# An antibody interface on a DjlA N-terminal domain protein

A phenylalanine in a loop is the most distinctive residue of this site on the co-chaperone DjlA N-terminal domain-containing protein: both chains of the starting antibody Fv gather around it. All structures and binding effects described here are computed, and none is measured experimentally.

Target sequence: MNDFVTNWTKDELKAYIMIFCSHADFNESKAEKAYIKSKIKDLDLQQIHREFDKDNDYQSIQKIRSSLSSLNYNPEELETLITEIKELFMVDGHIDTLEHNLLLGLKHILKDP

Starting Fv: VH: QVQLQESGPGLVKPSETLSLTCTVSGFSHSGFVLHWVRQAPGKGLEWLGVIRVFGLKLYNTPFTSRLTISVDTSKNQFSLKLSSVTAADTAVYYCARQDGKAIEHWGQGTLVTVSS VL: EIVLTQSPDFQSVTPKEKVTITCRASQSVDNRLHWYQQKPDQSPKLLIKHASTLLSGIPSRFSGSGSGTDFTLTINSLEAEDAATYYCQQLYNRPLTFGQGTKLEIK

Here is the predicted structure of the unmutated complex.
């Protein structure tokens, strides 16, 4: 996993996951961008977004897994993260099938990194 | 080196199902972002759909009722099925891999002719 | 659906001259605009990604510029091997779309 060691803080990992989720349908909506900014203060989101823009899905998942392994989330923190991902998907009204399937895949990774 | 190779029958009868397989070699990971694109003879490029991590699929709107894209990660195979074909589906079919946010690697393509 | 309109559709060009091809998007695609070259009987080849980033192995006579809705591919000193059809493509929003193509021929 040397190519996927990120050294992210928990806030940086959350930002990356949210950017990844907001691109489930290729683009990030204005509402999704605003939600991410509201949840992650004092962070250079453009730097995280630039890293995301270089990554394919495999690289993204490996970076997320590596960061989860090193950051020691407790169950309450994981449920908070999952709740915030659901809120991100809901900013435009309701969660669609694509977003629901992405959430299921991410829950699997979050519970067994 | 990443290599993609399309394969399948060159001729399909109208109303039947066109079925293609793309084999990815040289580098094998689940979670590739893989596209199908086609080109009718003498015409431009038309995006069909993509498969992403967790089996997420996006289809071009005219194809949503006829197109199925799937992946078998154990065989590094990426598949397309297009049902109820007509002569308008005659084209060269390409599989392609997206790296980052650009489609960088293309197969050589395979011609499928829909004819009686 | 984001429509990409290329100009010109066709151009016959003298070697060593400068060629400019434009691509206009019906709405902003930020920098998610890519340029492909396709020679007869070949698959498309990525030349430029993200409007202006030249791929490794592509000759430096190729360049790209623009953002938002107006994009340009430039070939600064055309060579005979550059005879091909050129496509712009957006990877900003579904469905992904290509321009109609610009065919370059050598005089």
């Amino acid at each position: 996993m040397n190519d996927f060691v990120t050294n992210w803080t928990k806030d940086e990992l959350k930002a990356y996951i949210m950017i990844f989720c907001s691109h489930a349908d290729f683009n990030e909506s204005k509402a999704e961008k605003a939600y991410i900014k509201s949840k992650i203060k004092d962070l250079d989101l453009q730097q995280i977004h630039r890293e995301f823009d270089k990554d394919n899905d495999y690289q993204s998942i490996q970076k997320i897994r590596s960061s989860l392994s090193s950051l020691n989330y407790n169950p309450e923190e994981l449920e908070t993260l999952i709740t915030e991902i659901k809120e991100l998907f809901m900013v435009d009204g309701h969660i669609d099938t694509l977003e629901h399937n992405l959430l299921l895949g991410l829950k699997h990774i979050l519970k067994d990194p | 080196q990443v290599q993609l190779q399309e394969s399948g029958p060159g001729l399909v009868k109208p109303s039947e199902t066109l079925s293609l397989t793309c084999t990815v070699s040289g580098f094998s990971h689940s979670g590739f972002v893989l596209h199908w694109v086609r080109q009718a003879p003498g015409k431009g490029l038309e995006w069909l759909g993509v498969i992403r991590v967790f089996g997420l699929k996006l289809y071009n709107t005219p194809f949503t009722s006829r197109l199925t894209i799937s992946v078998d990660t154990s065989k590094n195979q990426f598949s397309l099925k297009l049902s109820s074909v007509t002569a308008a589906d005659t084209a060269v079919y390409y599989c392609a891999r997206q790296d980052g946010k650009a489609i960088e690697h293309w197969g050589q393509g395979t011609l499928v002719t829909v004819s009686s | 659906e984001i429509v990409l309109t290329q100009s010109p559709d066709f151009q016959s060009v003298t070697p060593k001259e400068k060629v400019t091809i434009t691509c206009r998007a019906s709405q902003s695609v930020d920098n998610r605009l890519h340029w492909y070259q396709q020679k007869p009987d070949q698959s498309p080849k990525l030349l430029i990604k993200h409007a202006s980033t030249l791929l490794s192995g592509i000759p430096s006579r190729f360049s790209g510029s623009g953002s938002g809705t107006d994009f340009t591919l430039t070939i600064n000193s055309l060579e005979a091997e550059d005879a091909a059809t050129y496509y712009c493509q957006q990877l900003y929003n579904r469905p992904l779309t290509f321009g109609q193509g610009t065919k370059l021929e050598i005089k």

Numbering is sequential along each chain. Antibody residues are marked VH or VL, while unmarked residues, including this phenylalanine, Phe26, belong to the target. Each variant is made from and compared with the parent sequence, the best design so far.

## The Phe26 loop and neighbouring helices

The first variant combines VH F32Y, at a CDR-H1 position without steady contact, and VL R94T, which replaces a CDR-L3 arginine that pairs with Asp25 and touches Phe26. It is a better predicted binder and becomes the parent sequence. VH Tyr32 lies against Asn56 and Tyr58, while VL Thr94 retains Phe26. The added packing may outweigh the lost salt bridge.

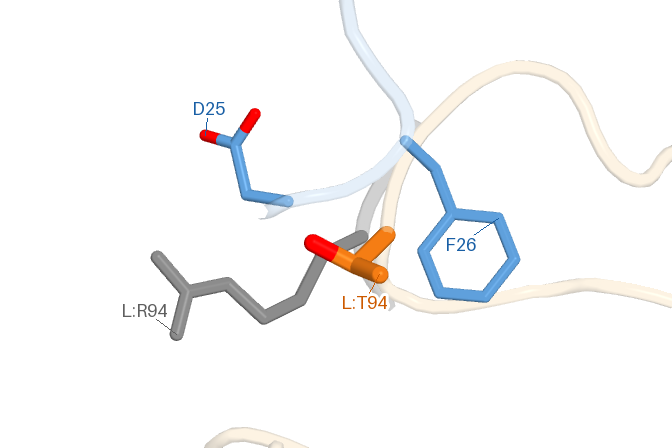
VL R94T beside Asp25 and Phe26, with the old side chain gray, the new one orange and target residues blue. These views use one predicted model apiece and draw its polar contacts as dashes; the text follows the consensus of the predictions, so the two can differ.

VH Y32S/L56N replaces that tyrosine and a CDR-H2 leucine resting on Leu98, Asn101 and Leu102. The result is a poorer predicted binder. VH Ser32 makes no steady contact, and VH Asn56 hydrogen-bonds to Asn101 and the Leu98 backbone but loses Leu102. The polar bonds apparently fail to repay the lost packing.

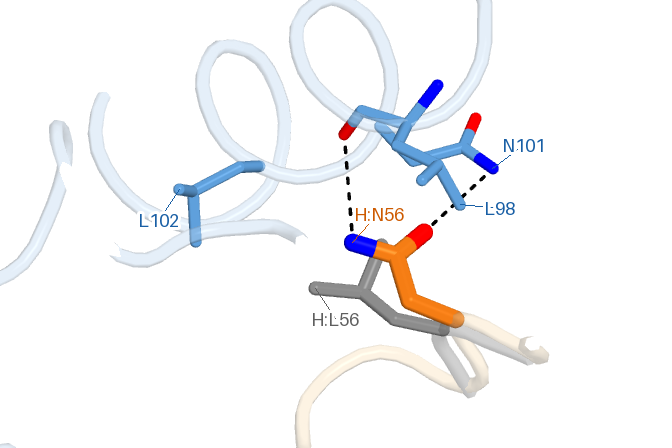
VH L56N with Leu98, Asn101 and Leu102.

VH Q98M with VL R32A changes a CDR-H3 glutamine grazing Phe26 and Asn56, and a CDR-L1 arginine salt-bridged to Asp53. This too is a poorer predicted binder. VH Met98 meets Phe26, but VL Ala32 is too short to engage Asp53, probably the costlier change.

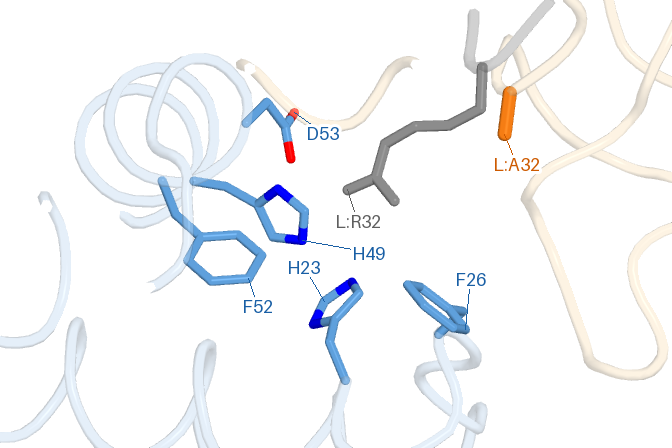
VL R32A with His23, Phe26 and Asp53.

VH V50F with VL L91R replaces a CDR-H2 valine that only brushes Phe26 and a CDR-L3 leucine packed against it. Predicted binding is about the same, and the parent sequence stays. Both new side chains contact Phe26, but VH Arg52 and VH Leu58 lose it, so gains and losses may cancel.

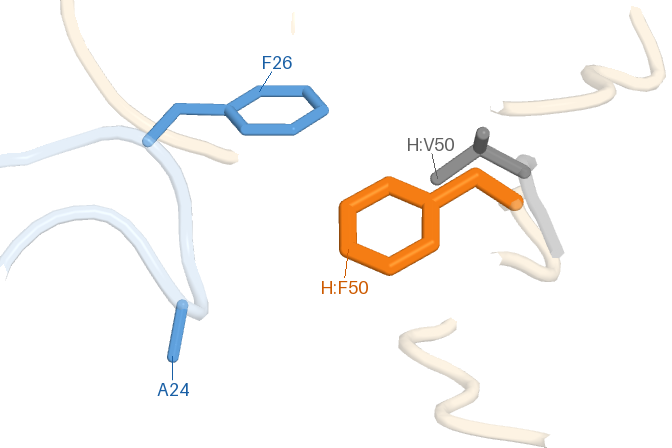
VH V50F beside Ala24 and Phe26.

## The helical patch around Ile61

VH F54W/K101H alters a CDR-H2 phenylalanine seated among Ile61, Leu102, Gly105, Leu106 and Ile109, and a CDR-H3 lysine hydrogen-bonded to the backbones of Phe52 and Asp55. The variant is a far poorer predicted binder. VH Trp54 reaches Phe20, Ala24 and Asp57 but leaves Gly105 and Leu106, and VH His101 loses the Asp55 bond. VH Val53 also releases Asp57, suggesting that the larger ring displaces the loop, although either replacement could be responsible.

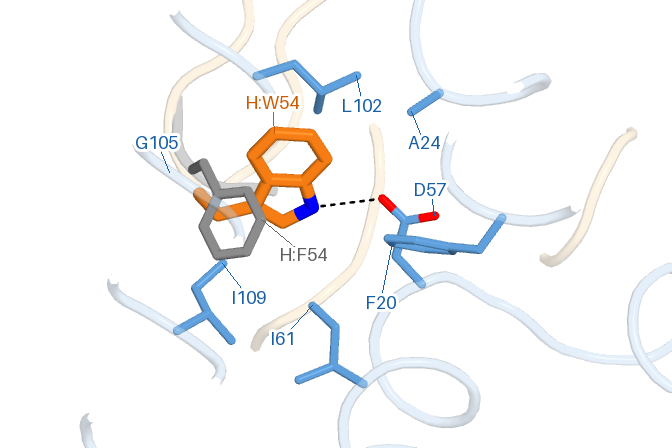
VH F54W among Phe20, Ala24, Asp57, Ile61, Leu102 and Ile109.

VH F54P/D99E with VL N93D replaces the same phenylalanine, an aspartate grazing Asn56 and an asparagine lying against Asn27. A far poorer predicted binder results, with no reliable model of the complex. Proline may both vacate the hydrophobic patch and distort the loop, but there are no contacts to confirm this.

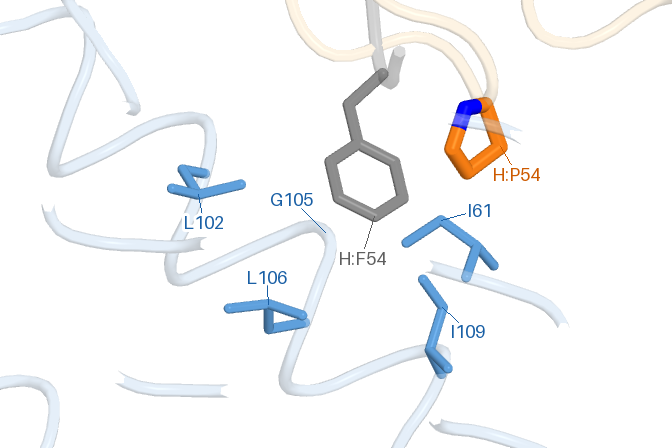
VH F54P with Ile61, Leu102, Gly105, Leu106 and Ile109.

## VL contacts at Asp25, Asn27 and Asp53

In VL L91M/Y92N/N93S, the outgoing leucine contacts Phe26, the asparagine contacts Asn27, and the tyrosine skims both. The variant is neither a better nor a poorer predicted binder and is set aside. VL Met91 and VL Ser93 keep their predecessors' partners. A new backbone bond between VL Asn92 and Asn27 may be offset by VH Tyr32 leaving Tyr58.

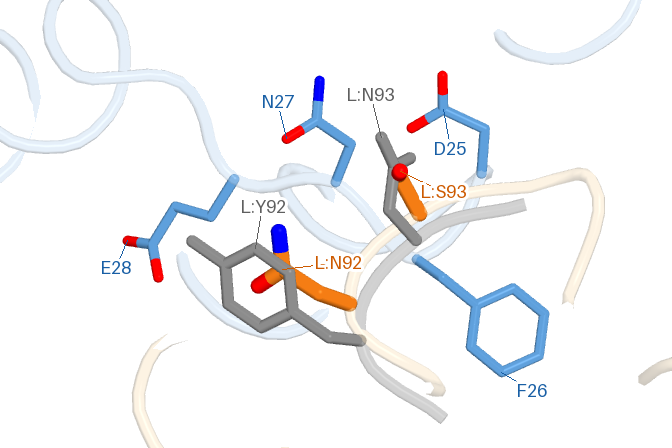
VL Y92N/N93S along Asp25, Phe26, Asn27 and Glu28.

VH V33T with VL Y92N/T94R replaces a CDR-H1 valine against Asp57, the same loosely placed tyrosine, and the threonine on Phe26. Predicted binding is essentially unchanged, so the parent sequence stands. VH Thr33 hydrogen-bonds to Asp57 and VL Arg94 regains Asp25. Such polar contacts may do little more than replace interactions with water.

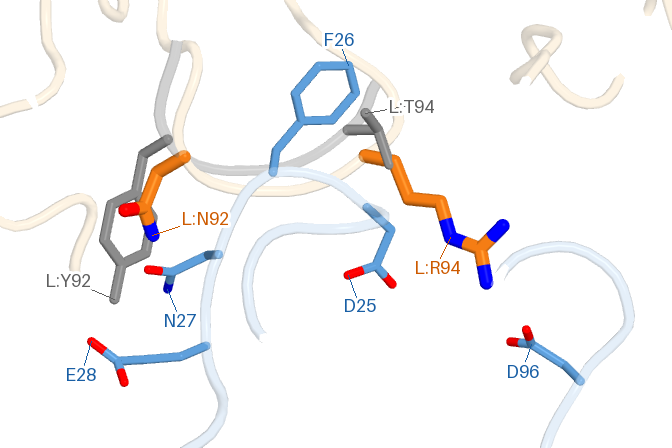
VL Y92N/T94R with Asp25, Phe26 and Asn27.

VH V50F with VL R32Y/L91R revisits the valine and leucine beside Phe26 and also replaces the arginine paired with Asp53. This better predicted binder becomes the parent sequence. VL Tyr32 both lies against Asp53 and hydrogen-bonds to it, VH Phe50 and VL Arg91 contact Phe26, and VL Asp30 pairs with Lys33. Because the other two replacements were neutral together, the tyrosine appears decisive in this setting, perhaps by combining packing with a polar bond.

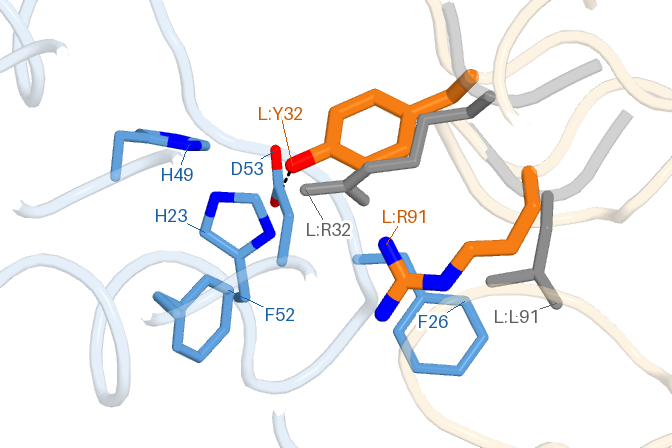
VL R32Y/L91R with His23, Phe26 and Asp53.

VL Y92S/N93S shortens a tyrosine that grazes Phe26, Asn27, Glu28 and Lys33, and the asparagine on Asn27. The variant is a better predicted binder and is carried forward. VL Ser93 keeps Asn27, VL Ser92 remains marginal, and VL Arg91 gains a hydrogen bond to His23. Smaller neighbours may let the arginine settle.

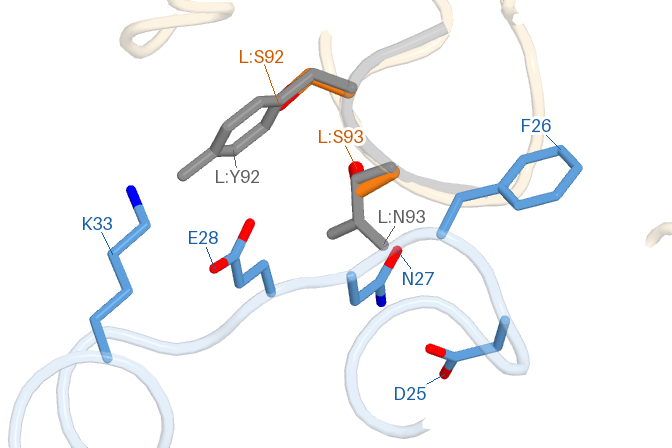
VL Y92S/N93S near Phe26, Asn27, Glu28 and Lys33.

## CDR-H1 at Asp57 and Tyr58

VH V33S/K57T replaces a valine now only lightly touching Phe26 and Asp57, and a CDR-H2 lysine brushing Leu98. It is a poorer predicted binder. VH Ser33 hydrogen-bonds to Asp57, but VH Gly31 loses its backbone bonds to Asp57 and Tyr58, plausibly an unfavourable exchange.

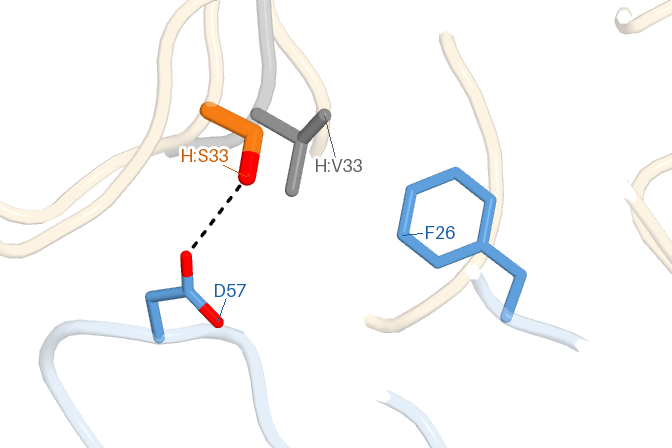
VH V33S beside Phe26 and Asp57.

VH H29V/V33S couples the same valine replacement with removal of a histidine that now lacks steady contact. This is a comparable predicted binder and is not retained. VH Ser33 again bonds to Asp57, while VH Gly31 loses only its Asp57 bond. New contacts elsewhere with Phe26, Asn56 and Tyr58 may compensate.

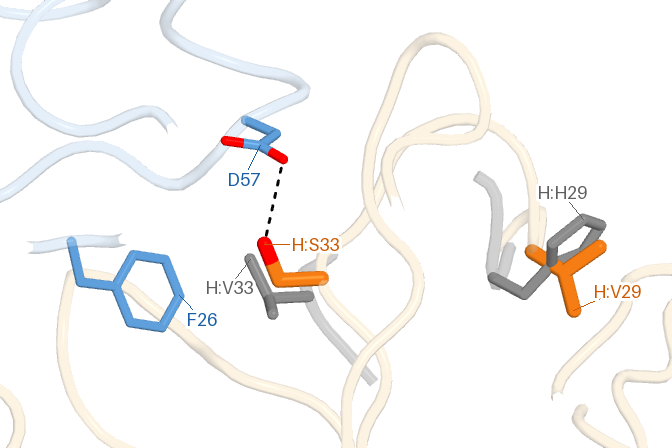
VH H29V/V33S with Phe26 and Asp57.

VH V33S/K57T returns with VL S52T, at a CDR-L2 serine without steady target contact. Again the variant is a poorer predicted binder. VL Thr52 adds no contact, and although VH Ser33 bonds to Asp57 and VH His29 engages Tyr58, VH Gly31 loses its backbone bonds and VH Phe54 leaves Ile61. The recurring backbone loss is a likely cause.

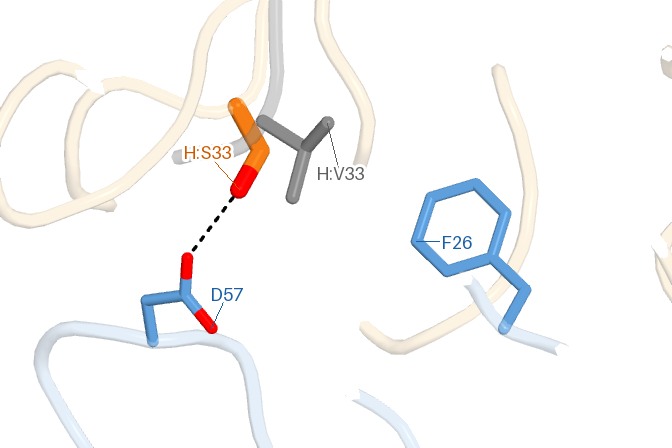
VH V33S near Phe26 and Asp57.

## The surfaces facing Phe26 and Asp53

VH F50L/K101G replaces the ring against Phe26 and the lysine that lies across Phe52 and Asp53 while bonding to the target backbone. The outcome is a far poorer predicted binder. VH Leu50 still meets Phe26, but VH His35 no longer does, and VH Gly101 scarcely reaches Asp53. Lost hydrogen bonds and a looser pocket probably both contribute.

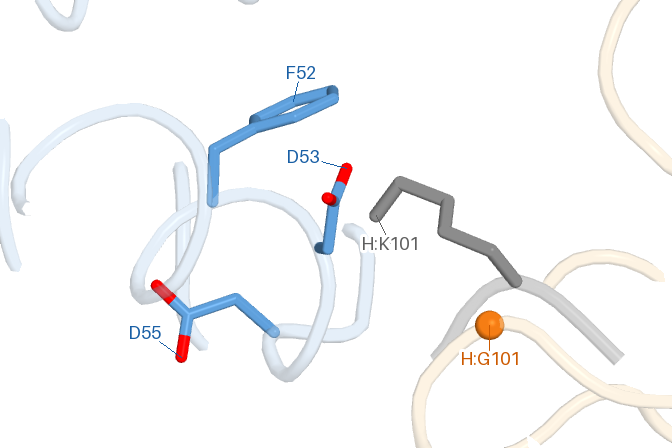
VH K101G with Phe52, Asp53 and Asp55.

VH F50L/Q98R with VL S93N changes that same ring, the glutamine grazing Phe26 and the serine on Asn27. This is also a far poorer predicted binder, and its position on the target cannot be modelled with confidence. A bulky charge may crowd Phe26, though that remains conjecture.

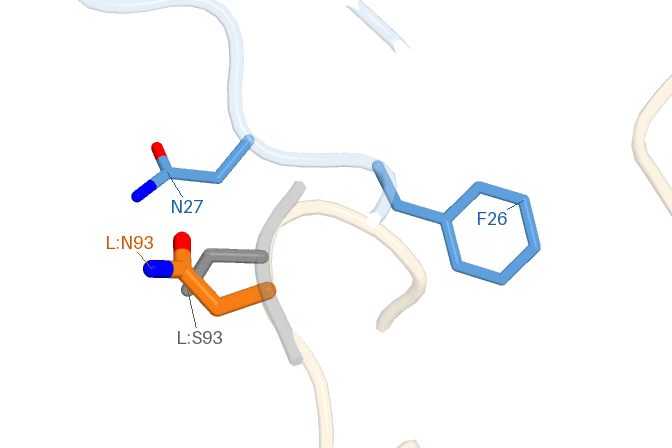
VL S93N with Phe26 and Asn27.

VH H29V/V33S/Q98M replaces the disengaged histidine, the valine skimming Phe26 and Asp57, and the glutamine at the edge of Phe26. The combination is a better predicted binder and becomes the parent sequence. VH Met98 packs against Phe26, while VH Ser33 touches the target only lightly. Since VH H29V/V33S alone was neutral, methionine probably supplies the gain here by extending the nonpolar lining around the ring.

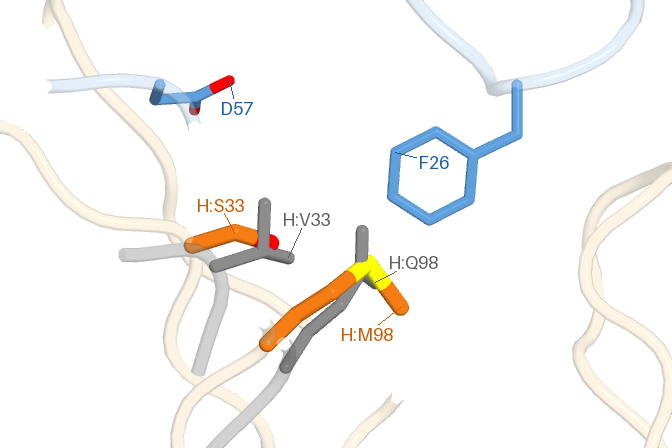
VH V33S/Q98M with Phe26 and Asp57.

VH L58V/K101G shortens a CDR-H2 leucine against Asp25 and again removes the lysine bonded to Phe52 and Asp55. A poorer predicted binder results. VH Val58 keeps Asp25 and adds Leu98, but VH Gly101 cannot supply the lysine's hydrogen bonds, which likely explains the decline.

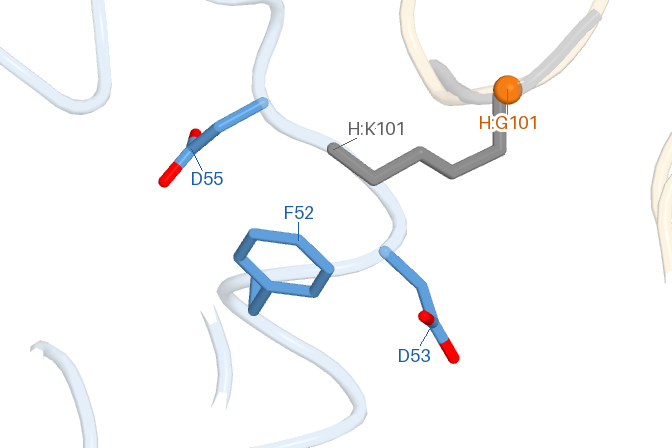
VH K101G beside Phe52, Asp53 and Asp55.

VL Y32S/S92Y replaces the tyrosine engaging His23 and Asp53, and a serine brushing Phe26 and Asn27. The variant is a poorer predicted binder. VL Ser32 has no steady contact, VL Tyr92 stays peripheral, and VL Arg91 loses its His23 bond. An aromatic ring thus seems more useful facing Asp53.

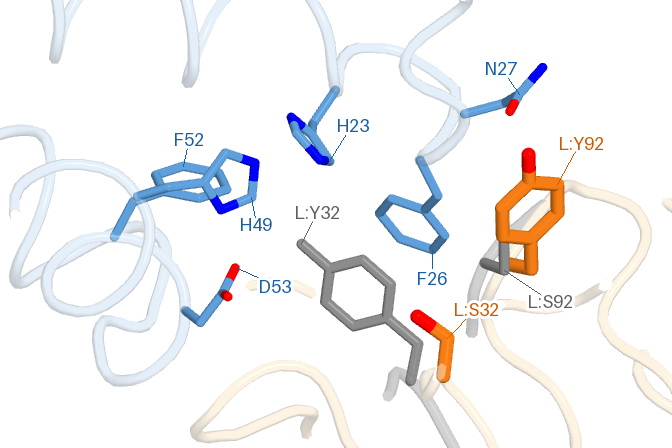
VL Y32S/S92Y with His23, Phe26, Asn27 and Asp53.

## The interface as a whole

The best design carries VH H29V/F32Y/V33S/V50F/Q98M and VL R32Y/L91R/Y92S/N93S/R94T. It is a far better predicted binder than the starting Fv, with a confidently modelled interface.

Final Fv: VH: QVQLQESGPGLVKPSETLSLTCTVSGFSVSGYSLHWVRQAPGKGLEWLGFIRVFGLKLYNTPFTSRLTISVDTSKNQFSLKLSSVTAADTAVYYCARMDGKAIEHWGQGTLVTVSS VL: EIVLTQSPDFQSVTPKEKVTITCRASQSVDNYLHWYQQKPDQSPKLLIKHASTLLSGIPSRFSGSGSGTDFTLTINSLEAEDAATYYCQQRSSTPLTFGQGTKLEIK

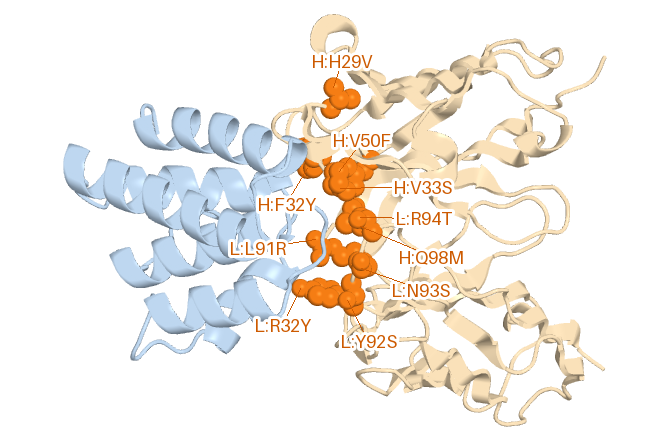
The final complex, with the target pale blue, the binder pale orange and side chains that differ from the start as orange spheres.

The predictions favour enclosing Phe26 with VH His35, Phe50 and Met98 and VL Arg91, Thr94 and Leu96. On the helical patch they favour the hydrophobic VH Phe54 and VH Leu56. The polar surface suits long basic side chains, with VH Arg52 pairing with Asp57 and VH Lys101 reaching the target backbone. Tyrosine is preferred at position 32 of both VH and VL, and small serines at VL 92 and 93.

Although replacements were tested in combination, the predictions argue against tryptophan or proline at VH 54, leucine at VH 50, arginine at VH 98, removing VH Lys101 and shrinking either position 32. They also discourage gaining a side-chain hydrogen bond at the expense of established packing or backbone bonds.